# Mutating a minibinder against a DUF4358 domain-containing protein

The target is a DUF4358 domain-containing protein from Eubacteriales: MTSSVKYIRRACCGALAILSLTACGKSSMSLDPAETVEQMKDKLTFTDQMTVVDMEGALRIYGVDEALVSDCAALRGSGATAENFSVWKTANEQDAEELEDQLENFLQSWIDGYSDYKPEEVPKLESAVLTQEDHYVILCVSADNEAAETYIDDLLDA

Starting binder: GLESLEEYEGPFMLFNIYQLIKKQPSTDEEVQEFFQLIRNSDFPEEDKQEAIEAIRELVRKQQQ

All structures and binding outcomes here are computed predictions, untested by experiment.

## F12Y

F12Y is predicted to bind better and becomes the working design. Like phenylalanine, the binder's loop residue Tyr12 rests against target Ile61, Arg76, Gly77, Gly79 and Trp110. It loses contact with target Asn84 but adds hydrogen bonds to the backbone of Gly77 and Glu83, suggesting that the hydroxyl finds polar partners while the ring stays in place.

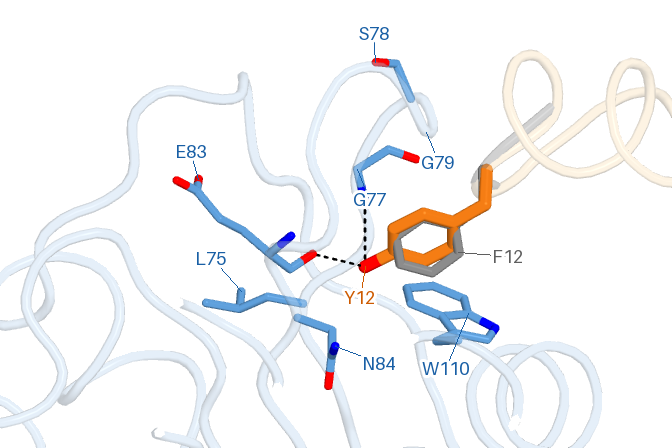
F12Y near target Gly77, Glu83 and Trp110, with the old side chain gray, the new one orange and target residues blue. These views use one predicted model apiece and draw its polar contacts as dashes; the description keeps to bonds found in a majority of the models.

## N16D + F43Y + A54K

Predicted affinity rises with N16D + F43Y + A54K, and all three are kept. In the binder, loop residue Tyr43 retains phenylalanine's contact with target Ser78 and also reaches Gln49. Lys54, in helix 3, lies against target Tyr117 as alanine did, while position 16, in helix 1, still has no lasting partner. The binder also shifts, drawing its Met13 against target Arg76, Gly77 and Ser78 and its Tyr12 away. No single mutation can be credited.

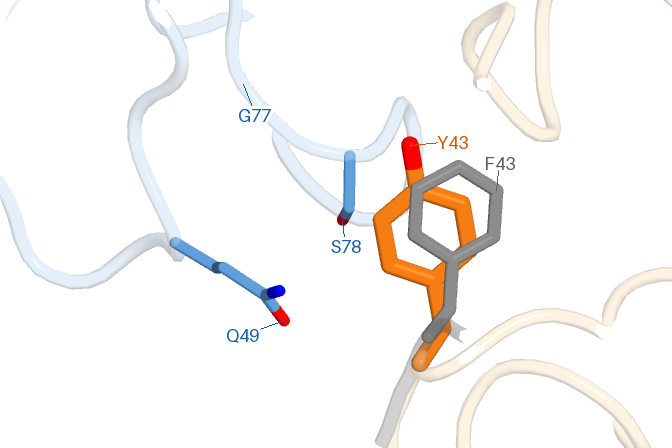
F43Y beside target Gln49, Gly77 and Ser78.

## Y43L

Y43L leaves predicted affinity about level and is not adopted. The binder's Leu43 gives up target Gln49 but stays against Ser78, so the Gln49 contact appears dispensable.

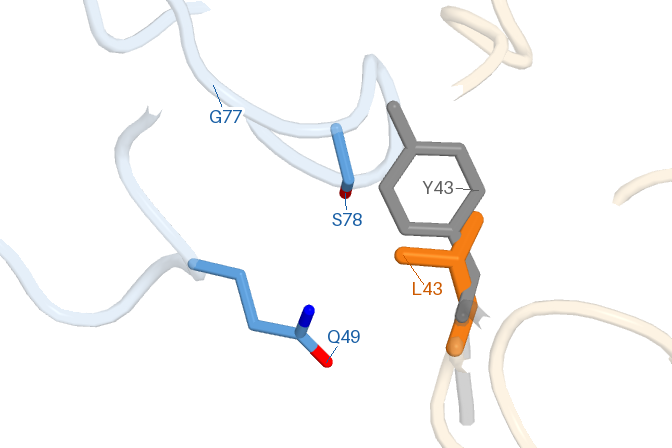
Y43L beside target Gln49, Gly77 and Ser78.

## Y43M

The Y43M candidate comes out behind in the prediction. Binder Met43 loses target Gln49 and only grazes Ser78, and binder Glu50 no longer rests against target Lys118. A flexible, unbranched chain may support the Ser78 contact less well than a ring or a branched chain.

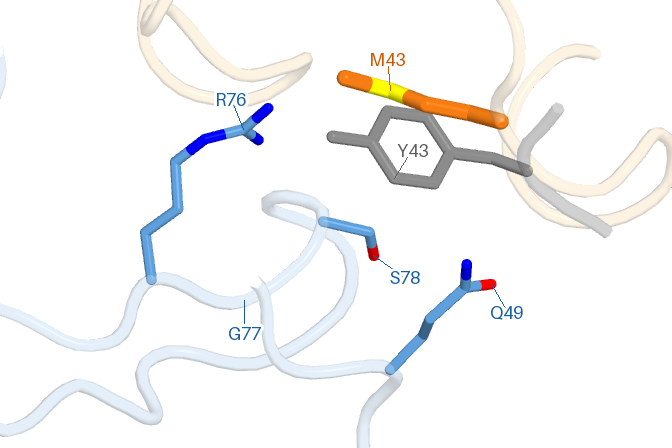
Y43M with target Gln49, Arg76, Gly77 and Ser78.

## Y12G

Y12G is computed to be strongly favorable and joins the working design. Since the earlier shift, binder Tyr12 has had no stable target contact. With glycine the binder moves again: Gly12 and Met13 form backbone-to-backbone hydrogen bonds with target Gly77 and Ser78, respectively, and Pro11 settles against target Thr51 and Val53. Glycine's small size and conformational freedom probably let the two main chains fit closely together.

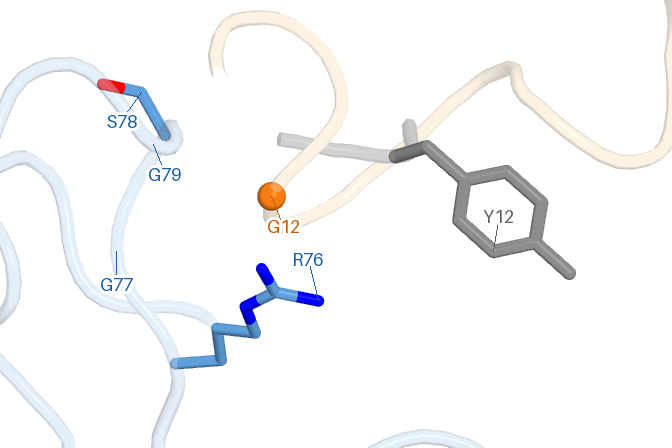
Y12G near target Arg76, Gly77, Ser78 and Gly79, with the old binder laid onto the new pose.

## P11L

Predicted affinity falls sharply with P11L. Binder Pro11 nestles against target Thr51, Val53 and Arg76, whereas leucine meets Ile61 and hydrogen-bonds to Arg76 through its backbone. The binder shifts, losing the main-chain bonds from its Gly12, Met13 and Leu14 to target Gly77, Ser78 and Tyr117. Proline's rigid ring likely holds the loop in register.

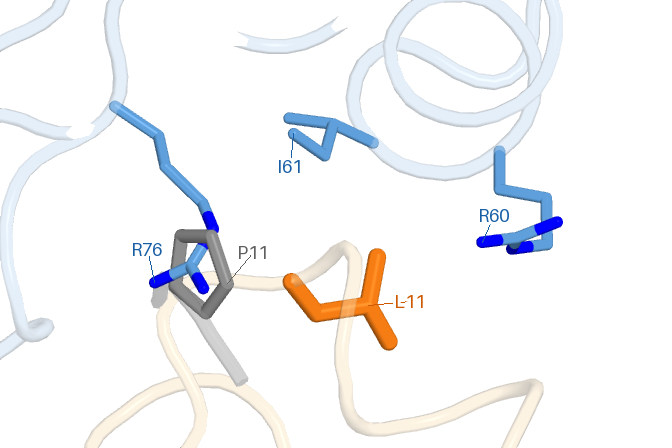
P11L near target Arg60, Ile61 and Arg76, with the old binder laid onto the new pose.

## P25R

The calculation is essentially indifferent to P25R, which is set aside. Neither proline nor arginine at this binder loop position engages the target consistently.

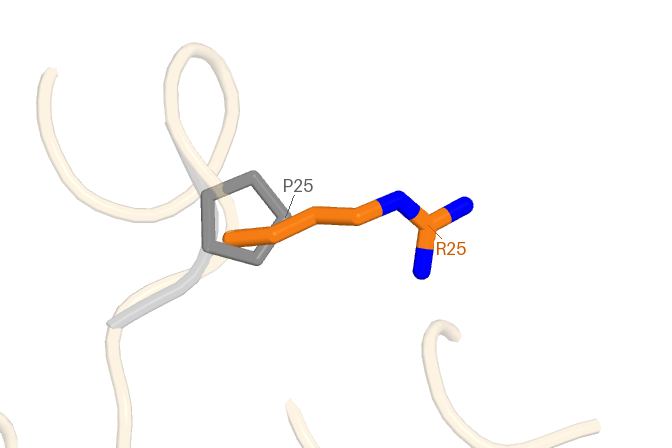
P25R, with no target residue close enough to be drawn.

## L14T

L14T is heavily disfavored by the calculation. Binder Leu14, in helix 1, lies against target Ser78 and Gly79, and its backbone hydrogen-bonds to Ser78 and Tyr117. With threonine, the binder cannot be placed reliably, so the new contacts are unknown. A shorter, polar, β-branched residue may both fill the site poorly and weaken the helix.

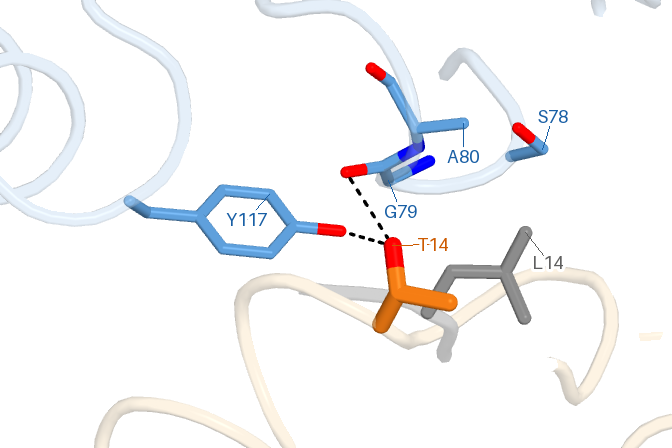
L14T with target Ser78, Gly79, Ala80 and Tyr117.

## P44K

Predicted binding holds roughly steady with P44K, and the mutation is not kept. Binder Pro44, in a loop, only brushes target Gln49, while Lys44 hydrogen-bonds to it through the backbone. An extra hydrogen bond need not pay, perhaps because water serves those groups equally well.

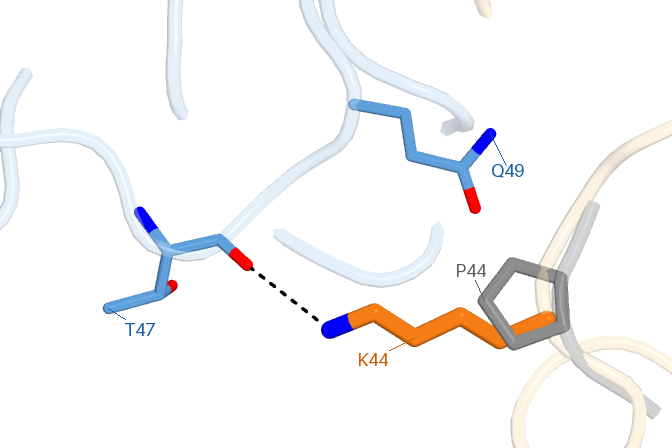
P44K beside target Thr47 and Gln49.

## D16N + E46A + K54L

D16N + E46A + K54L is predicted to bind far worse. In the working design's present pose, binder Asp16 forms a salt bridge with target Arg76, which neutral asparagine hardly reaches. Binder Leu54 still leans on target Tyr117 but lacks lysine's hydrogen bond to its backbone, and binder Leu14 loses its own bond to Tyr117. Binder position 46, in helix 3, has no regular partner either way. The lost salt bridge is a plausible cause, but this candidate cannot separate the mutations.

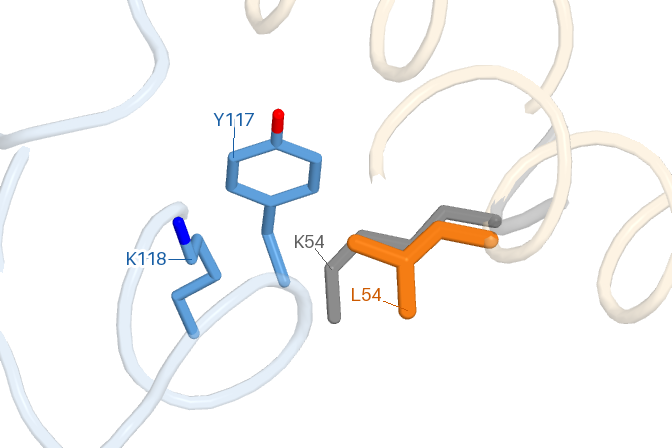
K54L beside target Tyr117 and Lys118.

## Y43Q

Y43Q comes out far behind in the prediction. Like methionine, binder Gln43 loses target Gln49 and scarcely meets Ser78. In addition, Ser78 trades its backbone bonds with binder Met13 and Leu14 for one with Gly12, and binder Pro11 leaves target Val53. A flexible, polar side chain here seems to unsettle the neighboring backbone pairing.

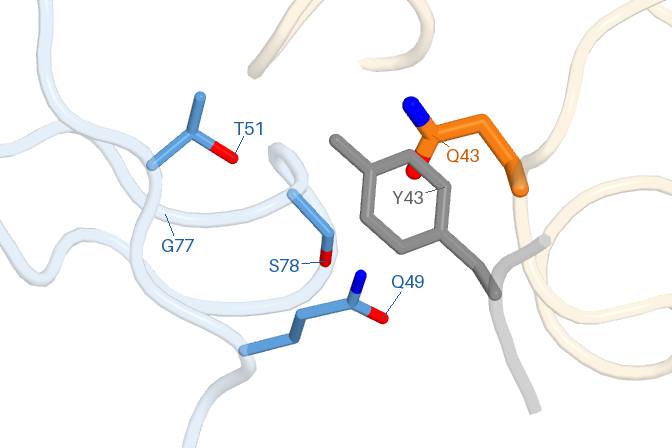
Y43Q with target Gln49, Thr51, Gly77 and Ser78.

## L2I + E33A + P44K

L2I + E33A + P44K makes no appreciable difference to predicted affinity, so the working design stands. Binder positions 2, in a loop, and 33, in helix 2, form no persistent target contacts before or after. Binder Lys44 repeats its backbone hydrogen bond to target Gln49.

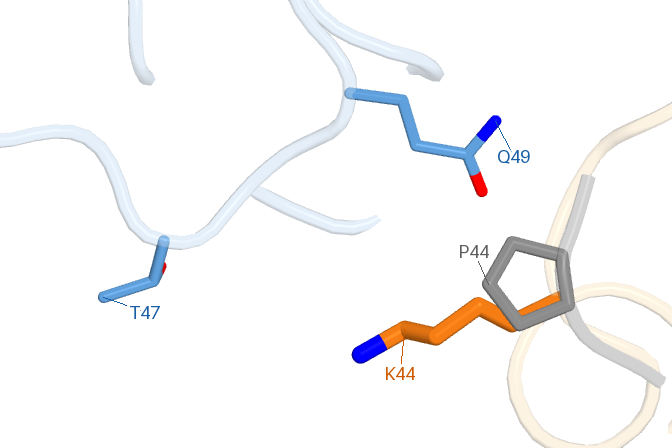
P44K, from the combined candidate, beside target Thr47 and Gln49.

## E50D

E50D ties with the working design in the prediction and is left out. Binder Glu50, in helix 3, forms a salt bridge with target Lys118 but sits near the like-charged Glu120. The shorter aspartate keeps the bridge and avoids that close approach, which suggests the repulsion is minor.

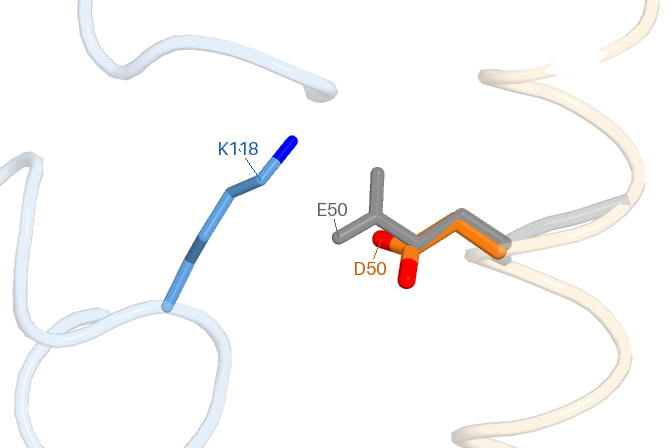
E50D beside target Lys118.

## E33A

On its own, E33A is computed to be about neutral and is not retained. Removing this charge from the binder's helix 2 neither makes nor breaks a lasting target contact.

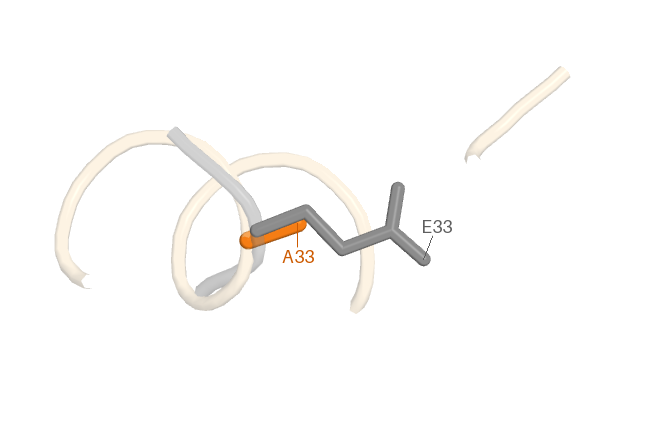
E33A, with no target residue near enough to show.

## G12F

G12F, which restores the starting residue, is computed to be unfavorable. Binder Phe12 swaps glycine's backbone bond with target Gly77 for one to Arg76. As the binder shifts, its Pro11 leaves target Val53, its Met13 loses the backbone bond to Ser78, and its Leu14 no longer rests against Ser78. New backbone bonds from binder Glu7 and Pro11 to target Arg60 and Arg76 apparently fail to compensate. The close fit seems to leave no room for a ring.

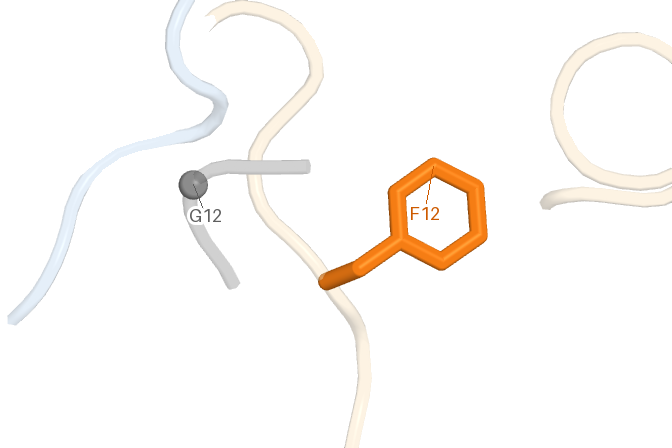
G12F, with the old binder laid onto the new pose and no target residue close enough to be drawn.

## E50Q

With E50Q, predicted affinity is little changed, and glutamate stays. Binder Gln50 replaces the salt bridge to target Lys118 with a hydrogen bond and removes the like-charge pairing with Glu120. Binder Lys54 also loses its bond to the backbone of target Tyr117. The gains and losses may cancel, or each may be small.

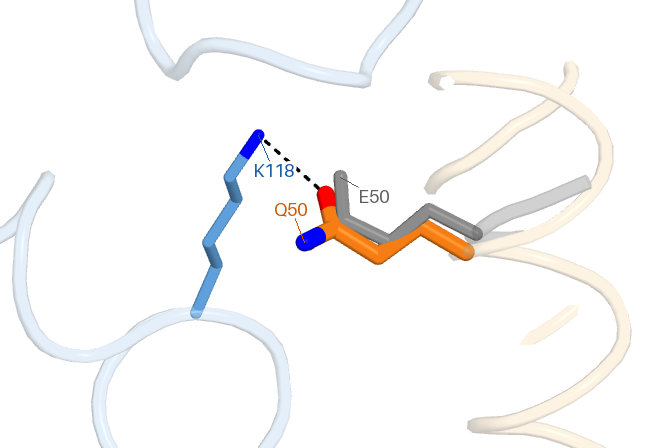
E50Q beside target Lys118.

## What the predictions favor

The best design carries F12G + N16D + F43Y + A54K and is predicted to bind far better than the start, with a confidently modelled interface.

Final binder: GLESLEEYEGPGMLFDIYQLIKKQPSTDEEVQEFFQLIRNSDYPEEDKQEAIEKIRELVRKQQQ

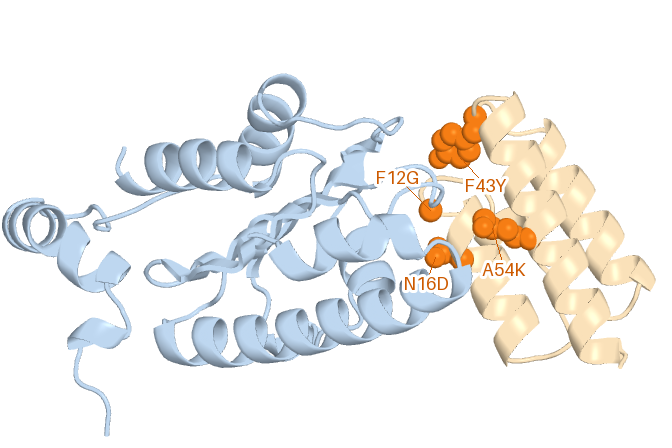
The final complex, with the target pale blue, the binder pale orange and side chains that differ from the start as orange spheres.

Above all, the predictions favor close backbone pairing between binder residues 12 to 14 and target Gly77 and Ser78. This fit is best served by rigid proline at binder position 11, glycine at 12 and hydrophobic leucine at 14. Tyrosine or leucine at binder position 43 supports it by resting against target Ser78.

Nearby, the binder's aromatic Phe15 lies among target Trp110, Tyr114 and Tyr117, its Tyr18 and Lys22 engage target Asp116, and its Asp47 meets target Ala80, though none of these binder residues is varied. Acidic Asp16 and long, polar Lys54 in the binder suit target Arg76 and Tyr117, but their individual contributions are unresolved. Binder position 50 can meet target Lys118 with either an acid or an amide, and positions 2, 25, 33 and 44 tolerate the mutations tried.

In this pose, the calculation disfavors leucine at binder position 11, an aromatic ring at 12, threonine at 14, methionine or glutamine at 43, and the combination D16N + E46A + K54L.